The target was a bacterial cold-shock protein: MSKGTVKWFNNQKGYGFICDEEGNDLFVHYSGIVSEMEYKTLKEGAEVEYEVSEGDKGPQAVNVKAV

The starting binder was an antibody Fv: VH: QVQLKESGPGLVAPSQSLSITCTVSGFSLTDAYIHWVRQPPGKGLEWLGIIDIEGVKYYDSALMSRLSISKDNSKSQVFLKMNSLQSTDTAMYYCASEQAERGKVHVYWGQGTLVTVSA VL: DVLMTQTPLSLPVSLGDQASISCRSSQILQDSNGGTFLEWYLQKPGQSPKLLIYKVSTRASGVPDRFSGSGSGTDFTLKISGVEAEDLGVYYCFQMIQNSGTFGGGTQLEIK

Co-folded model of the target and the binder:
């Protein structure tokens, strides 16, 4: 599990970015968020843990959870 | 190279249905949000709706009873359907791709296709 | 439904002037996650719109430094320092809170 901070998350569109410990931005989609709540979302500035999934368009954060 | 191209019927009679196809290249529809926007001649932009990477759709509230957006990821095509056309639906129709990569947001627009609703 | 009011409707300028365009929303645009998502587009004559600014103040790729966005709550501003001929056209603000998009009415930037 990697650690980072939510740069921003657009609740209406269901995507945003996590800034990793090296200062790189990783894409996150709401489907990659682990939450008990009905709406899967992230607060701007929150600390998170996540896994990196490699795809055709580059790395993306999955299994994202607030810590 | 990212490209979007709208293809529609041109002239449509009132009360009929509109179907427009947005054909995309240079990216996968599984990686993009697609907006539909129209612009009546000489007027401003009007947002119609969006389809997300997983196929979830939102529509303009005033038009939603007449609108349907769908896509075929394997054909790189997004579809707009609008029922019960009126002369006030005459407009240039655009599709636009919203893509997010490395902390940046990109929005790419097609050239638009004019649809005229005339008796 | 969120209304977006742009002023002025028409903004005549001389090349090299500073231009300032206002966009006001009928509701606060900060969402429950703390972000504010307000975009600016430019549509040049005969062309499709192009994104200039997103998230209030972030310039899109390739957009010159003379474009700057600011604002919060319901009041937002696009400023252009040192207007050039390629900047002429219609500017639109755009928001999508509550899962429904709304453009402002547009501001036409033109030569005096």
């Amino acid at each position: 599990m990697s650690k980072g901070t939510v740069k921003w998350f657009n609740n209406q569109k269901g995507y945003g970015f996590i800034c990793d410990e090296e200062g790189n931005d990783l894409f996150v989609h709401y489907s990659g968020i682990v939450s008990e709540m009905e709406y899967k979302t992230l607060k701007e500035g929150a600390e998170v843990e996540y896994e990196v999934s490699e795809g055709d368009k580059g790395p993306q954060a999955v299994n994202v959870k607030a810590v | 190279q990212v490209q979007l191209k709208e293809s529609g019927p041109g002239l449509v009679a009132p009360s009929q249905s509109l179907s427009i196809t947005c054909t995309v290249s240079g990216f996968s529809l599984t990686d993009a949000y697609i907006h539909w926007v129209r612009q009546p001649p000489g007027k401003g932009l009007e947002w119609l709706g969006i389809i997300d990477i997983e196929g979830v759709k939102y529509y303009d509230s005033a038009l939603m009873s007449r609108l349907s957006i769908s896509k075929d990821n394997s054909k790189s095509q997004v579809f707009l359907k609008m029922n019960s056309l009126q002369s006030t639906d005459t407009a240039m129709y655009y599709c636009a791709s919203e893509q997010a990569e490395r902390g940046k947001v990109h929005v790419y627009w097609g050239q638009g296709t004019l649809v005229t609703v005339s008796a | 439904d969120v209304l977006m009011t742009q002023t002025p409707l028409s903004l005549p300028v001389s090349l090299g002037d500073q231009a300032s365009i206002s966009c006001r929303s009928s509701q606060i645009l900060q969402d429950s996650n703390g972000g504010t998502f307000l975009e600016w587009y430019l549509q040049k004559p005969g062309q499709s719109p192009k994104l200039l600014i997103y998230k209030v103040s972030t310039r899109a790729s390739g957009v010159p430094d003379r474009f700057s966005g600011s604002g919060s709550g319901t009041d937002f501003t696009l400023k252009i320092s040192g207007v050039e001929a390629e900047d002429l056209g219609v500017y639109y603000c755009f928001q999508m809170i509550q899962n429904s998009g709304t453009f402002g009415g547009g501001t036409q930037l033109e030569i005096k």

The site centred on the target's β-strands, which presented the aromatic residues W8, F9, Y15, F17, F27 and H29. Around them lay polar loops carrying N11 to K13, T41 to E44, and D56 and K57. In the starting design, the heavy chain covered Y15, F17, F27 and H29, the light chain reached F9 to N11 and T41 to E44, and both met W8 and K13.

Residues are numbered sequentially along each chain, not by an antibody numbering scheme. All structures and binding effects described here were computed, and none should be taken as an experimental result.

## Variant 1: light-chain N99G

Against the starting design, light-chain N99G was predicted to make a better binder. The asparagine, in CDR-L3, had only grazed target Q12, whereas the glycine hydrogen-bonded to it through the backbone. Glycine's flexibility may have let the loop turn toward Q12, outweighing the loss of a hydrogen bond from heavy-chain Y33 to target H29 and a contact between light-chain M96 and target K13. This variant became the current lead.

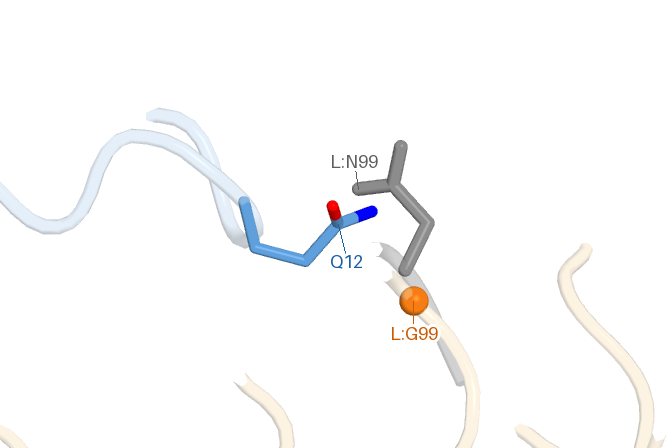
Light-chain N99G beside target Q12, with the old side chain in gray, the new one in orange and the target in blue. Only one of the repeated predictions is pictured each time, with dashes for its possible hydrogen bonds; only those that persist from model to model count as bonds in the text.

## Variant 2: heavy-chain A100I, light-chain G99S

After heavy-chain A100I and light-chain G99S, predicted affinity was much lower. In CDR-H3, isoleucine lay against target Y15, F17 and F27, just as alanine had. The serine kept the backbone hydrogen bond to target Q12 and added another. These contacts did not explain the drop, although a branched side chain may have crowded the aromatic face. Neither mutation was kept.

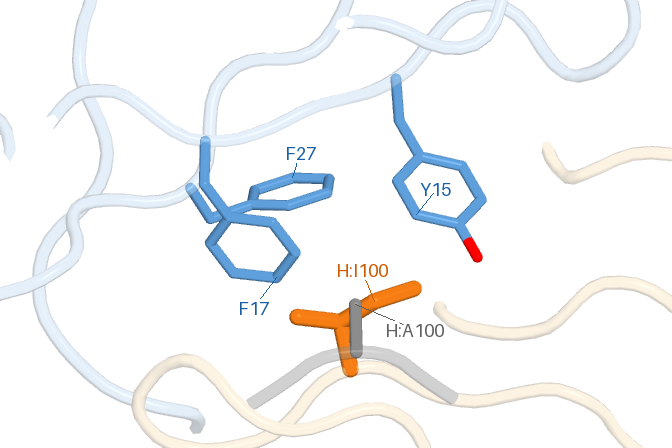
Heavy-chain A100I with target Y15, F17 and F27.

## Variant 3: heavy-chain E98F

Heavy-chain E98F made computed binding deteriorate sharply from the current lead. This CDR-H3 glutamate had formed a salt bridge with target K13 and a hydrogen bond with Y15, while resting against both. With phenylalanine, the complex could not be modelled reliably. The ring could supply neither polar interaction, which suggested that the carboxylate was an anchor. E98 stayed.

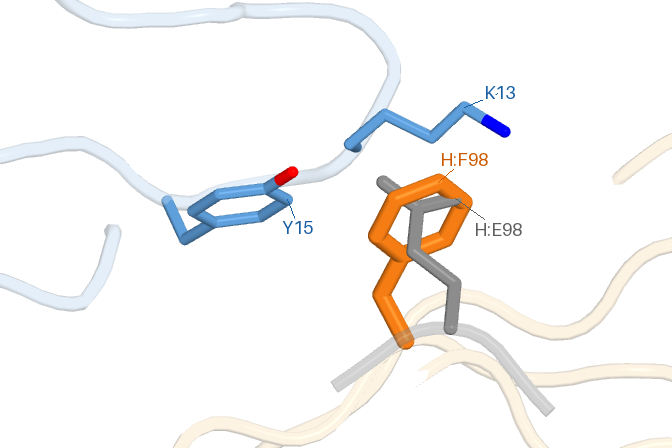
Heavy-chain E98F with target K13 and Y15.

## Variant 4: heavy-chain Y58A and A100Y

Under heavy-chain Y58A and A100Y, modelled affinity moved downward. Shortening position 58, in CDR-H2, removed a faint contact with target Q12. Y100 still met target F17 and F27 but exchanged Y15 for K57, while heavy-chain V105 gained contact with target Y15 and F17. The larger ring may have shifted CDR-H3, but either mutation could have caused the decline, and both were dropped.

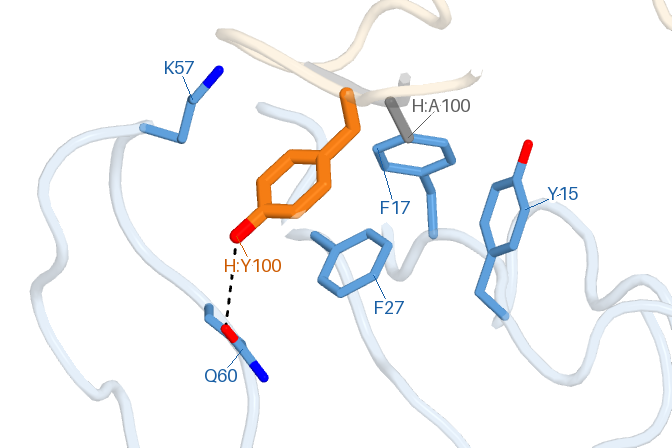
Heavy-chain A100Y with target Y15, F17, F27, K57 and Q60.

## Variant 5: heavy-chain G103A and K104E

Compared with the current lead, heavy-chain G103A and K104E were predicted to give a poorer binder. In CDR-H3, the alanine firmed up glycine's marginal contacts with target K7, F17 and D25, while E104 lost the lysine's light touch on F17. The cost may have come from restricting the loop or from reversing a charge near target D25. The lead was unchanged.

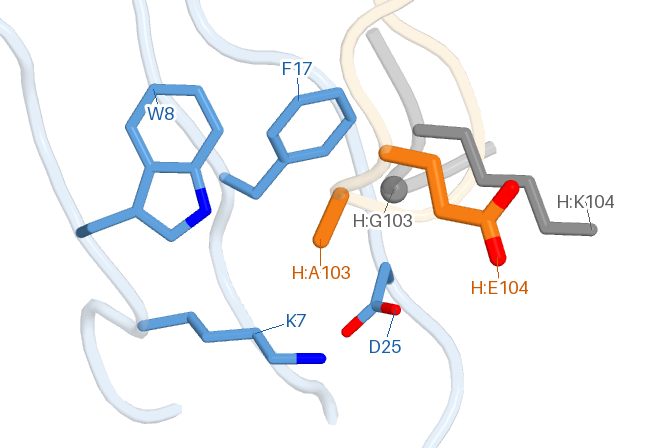
Heavy-chain G103A and K104E with target K7, W8, F17 and D25.

## Variant 6: heavy-chain A100F and G103P

After heavy-chain A100F and G103P, expected affinity was lower. F100 retained target Y15 and F27 but lost F17, and the proline leaned on target D25 alone. Both added bulk and a stiffer backbone could have disturbed how CDR-H3 sat on the sheet. The pair was not carried forward.

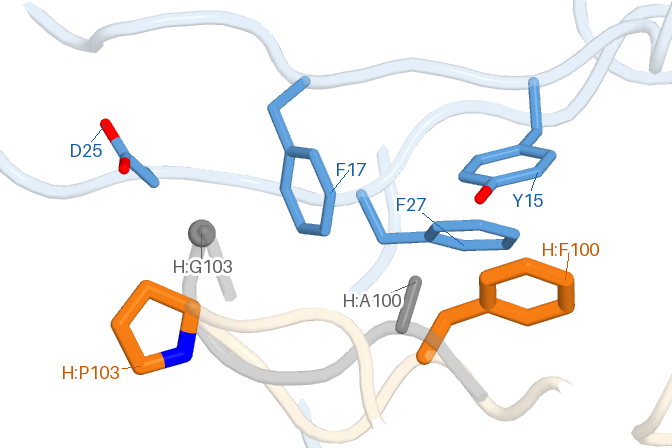
Heavy-chain A100F and G103P with target Y15, F17, D25 and F27.

## Variant 7: heavy-chain D31E

With heavy-chain D31E, predicted binding held about steady. In the current lead, this CDR-H1 aspartate had formed a salt bridge with target K57; the longer glutamate only skimmed D56 and K57. That bridge therefore seemed to contribute little, as is common for charge pairs exposed to water. The lead kept its aspartate.

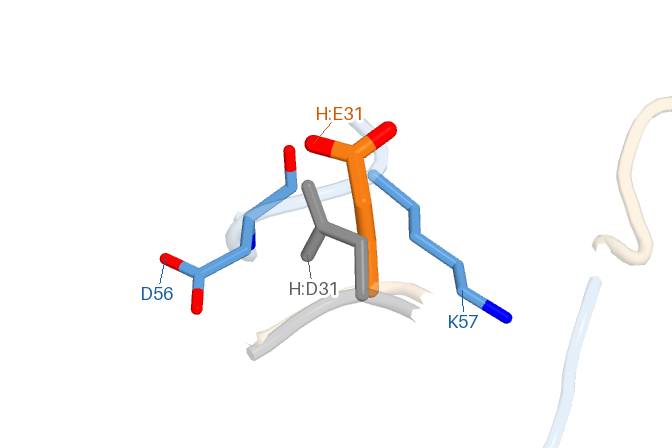
Heavy-chain D31E with target D56 and K57.

## Variant 8: light-chain S32Q and I97Y

Under light-chain S32Q and I97Y, computed affinity fell steeply. S32, in CDR-L1, had made a backbone hydrogen bond to target K43, which the glutamine gave up for a weak contact with N11. In CDR-L3, Y97 stayed as marginal to target Q12 as isoleucine had been. Neither larger side chain found a real partner, and new contacts from light-chain M96 and Q98 evidently did not compensate. Both mutations were discarded.

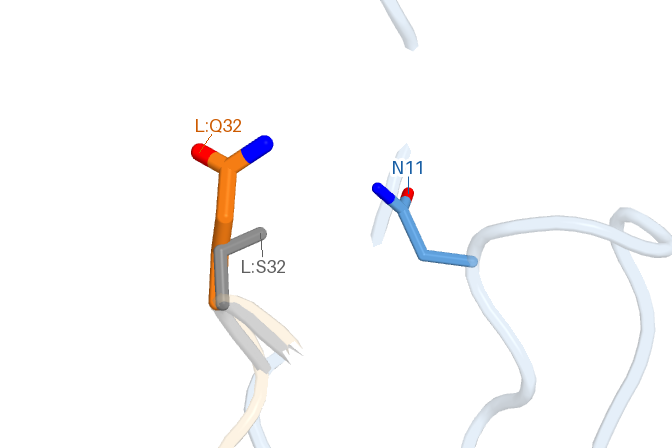
Light-chain S32Q with target N11.

## Variant 9: heavy-chain Y33D and A100L, light-chain D31G

Relative to the current lead, heavy-chain Y33D and A100L with light-chain D31G were predicted to leave a far poorer binder. No dependable bound arrangement emerged. Heavy-chain Y33, in CDR-H1, had rested on target K13 and Y15 and hydrogen-bonded to the K13 backbone. Light-chain D31, in CDR-L1, had bonded to the backbone of target N11. Removing both side chains while enlarging heavy-chain position 100 disturbed three contact points at once, so none could be singled out. The lead stood.

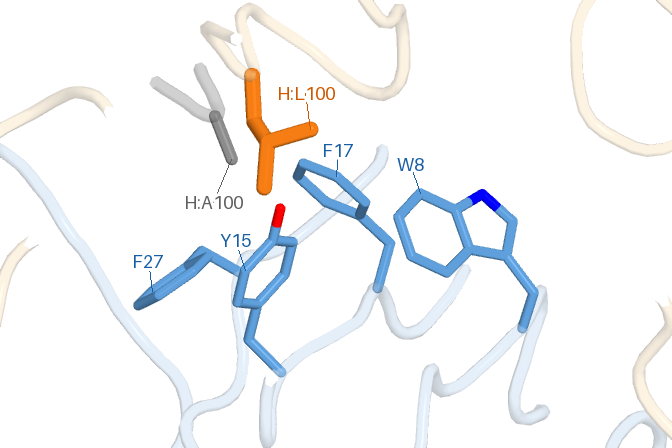
Heavy-chain A100L with target W8, Y15, F17 and F27.

## Variant 10: heavy-chain D31S and E101Y

After heavy-chain D31S and E101Y, predicted affinity was higher. The serine surrendered the salt bridge to target K57, which variant 7 had suggested was dispensable. In CDR-H3, E101 had merely brushed target F17, whereas Y101 lay against K57. An aromatic ring suits both the aliphatic stem and the charged tip of lysine, a plausible source of the gain, though the tyrosine was not tested alone. Both mutations entered the current lead.

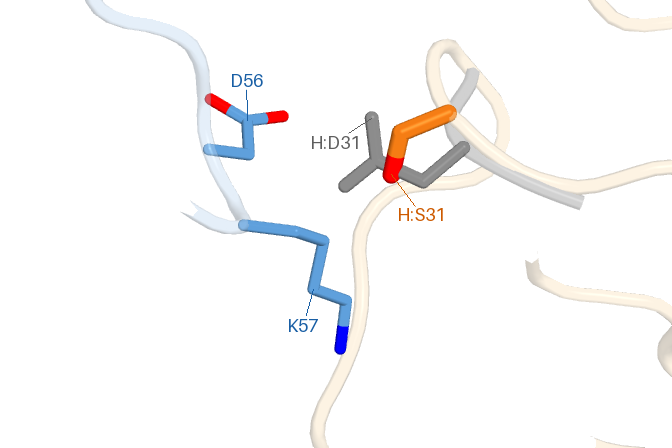
Heavy-chain D31S with target D56 and K57.

## Variant 11: heavy-chain Y33F and Y58K, light-chain D31Q

With heavy-chain Y33F and Y58K and light-chain D31Q, modelled binding improved over the current lead. Lacking the hydroxyl, F33 lost the bond to the target K13 backbone and settled among Y15, F27 and H29. K58 turned a glancing contact with target Q12 into close contact and a hydrogen bond. Light-chain Q31 kept the bond to the target N11 backbone and, with its longer reach, added one to the F9 backbone and a contact with N10.

Elsewhere, heavy-chain T30 gained a hydrogen bond to target D56, while light-chain S32 lost its bond to target K43. Each mutation offered a reasonable explanation for the gain, and all three were carried forward together.

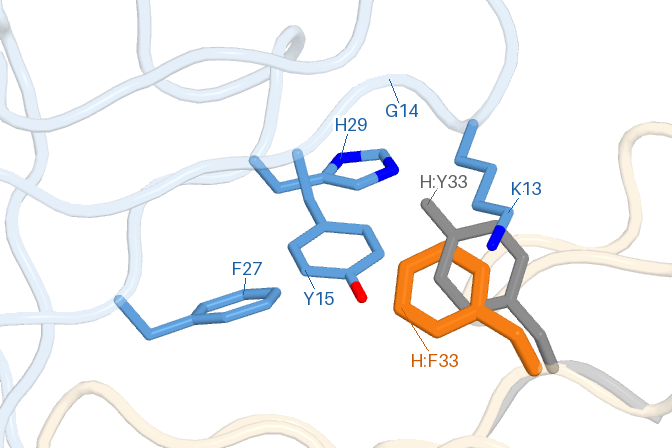
Heavy-chain Y33F with target K13, G14, Y15, F27 and H29.

## Variant 12: heavy-chain A100L, light-chain K55D

Under heavy-chain A100L and light-chain K55D, expected affinity dropped a long way. Leucine reached only the three target aromatics that alanine already touched. In CDR-L2, K55 had lain against target W8 and formed a salt bridge with E44; aspartate replaced these with a hydrogen bond to W8. An acid near E44 was probably unfavorable, but the leucine may have shared the cost. Neither was retained.

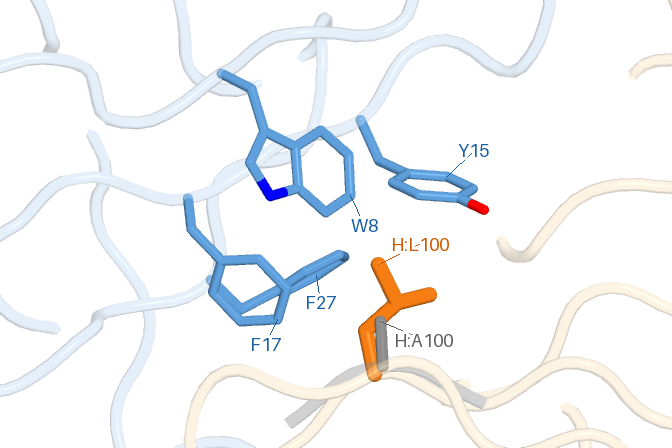
Heavy-chain A100L with target W8, Y15, F17 and F27.

## Variant 13: heavy-chain D52A and G103A

Against the current lead, heavy-chain D52A and G103A were predicted to produce a weaker binder. D52A removed a CDR-H2 hydrogen bond to target H29, and A103 contacted only target D25. Heavy-chain F33 and I53 both slipped off H29, although heavy-chain E54 gained hydrogen bonds to target H29 and Y30. D52 may have helped organize this corner, but G103A had also appeared in an earlier decline. The lead remained as it was.

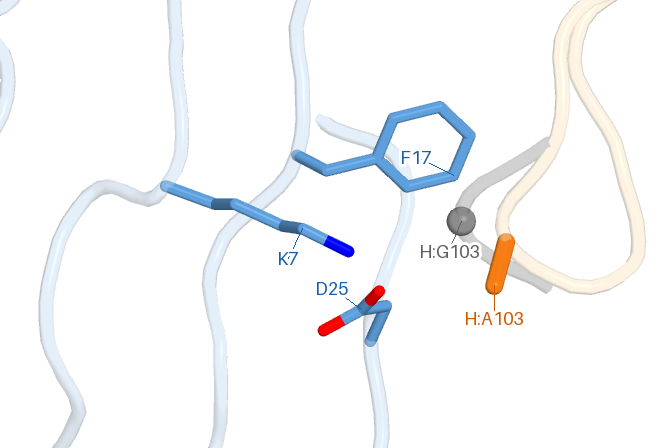
Heavy-chain G103A with target K7, F17 and D25.

## Variant 14: heavy-chain S31D, F33Y and Y101E

After heavy-chain S31D, F33Y and Y101E, computed affinity was far lower. All three restored starting residues. D31 again met target K57, E101 withdrew from K57 to the fringe of F17, and Y33 regained its bond to the K13 backbone while leaving F27 and H29. The result supported S31, F33 and Y101 as a group, without ranking them, and they stayed in the lead.

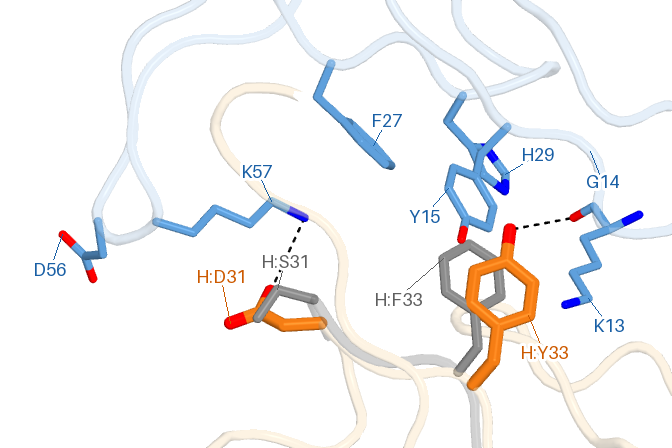
Heavy-chain F33Y and S31D with target K13, G14, Y15, F27, H29, D56 and K57.

## Variant 15: heavy-chain G103I

With heavy-chain G103I, predicted binding deteriorated greatly. Glycine had sat lightly beside target K7, F17 and D25. Isoleucine pressed on D25 alone, and heavy-chain E54 lost its hydrogen bond to target S31. As a lone mutation, it strengthened the inference from the alanine and proline variants that this position needed glycine's small size or backbone freedom. It was not adopted.

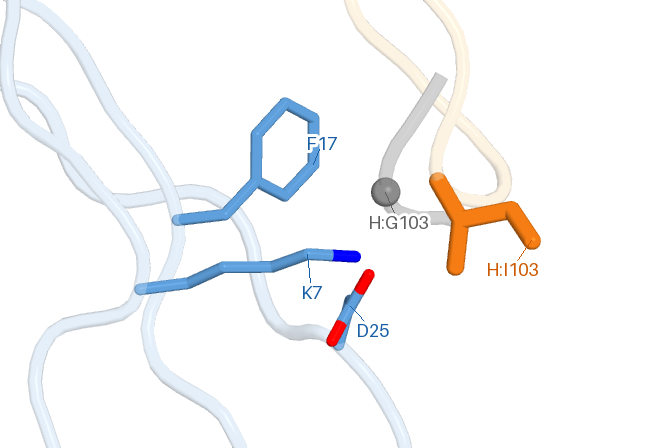
Heavy-chain G103I with target K7, F17 and D25.

## The resulting design

The best design was variant 11, predicted to bind far better than the start, with a confidently modelled interface. It carried heavy-chain D31S, Y33F, Y58K and E101Y, and light-chain D31Q and N99G.

Its sequence was: VH: QVQLKESGPGLVAPSQSLSITCTVSGFSLTSAFIHWVRQPPGKGLEWLGIIDIEGVKKYDSALMSRLSISKDNSKSQVFLKMNSLQSTDTAMYYCASEQAYRGKVHVYWGQGTLVTVSA VL: DVLMTQTPLSLPVSLGDQASISCRSSQILQQSNGGTFLEWYLQKPGQSPKLLIYKVSTRASGVPDRFSGSGSGTDFTLKISGVEAEDLGVYYCFQMIQGSGTFGGGTQLEIK

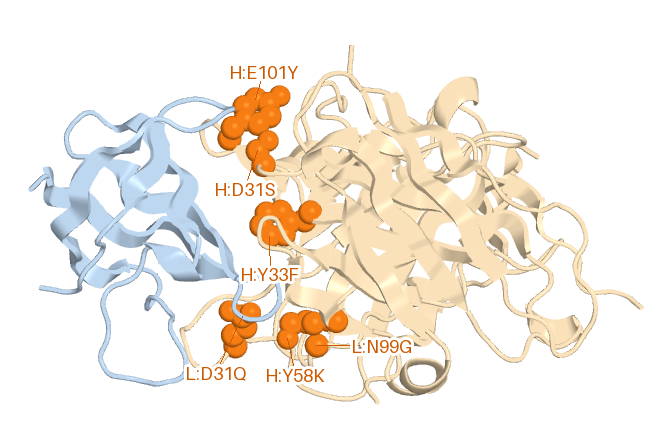
The final complex, with the target in pale blue, the binder in pale orange and side chains that differ from the start as orange spheres.

## What the target wanted

On the target's aromatic face, the predictions favored phenylalanine at heavy-chain 33, alanine at 100 and glycine at 103. Every enlargement at 100 or 103 accompanied weaker predicted binding, although position 100 was never changed alone.

Around that face, they favored matched polar partners. Heavy-chain E98 and light-chain E39 paired with target K13, light-chain K55 with target W8 and E44, and heavy-chain D52 with target H29. Of these, only E98 was tested in isolation. The target's F9 to Q12 stretch suited hydrogen bonding from light-chain Q31 and N33, heavy-chain K58 and the backbone of light-chain G99. Target K57 appeared well served by a ring at heavy-chain 101, without an acid at heavy-chain 31.

The predictions argued against losing the heavy-chain E98 carboxylate, adding bulk at heavy-chain 100 or 103 and, more tentatively, placing an acid at light-chain 55 or enlarging light-chain 32 and 97 together.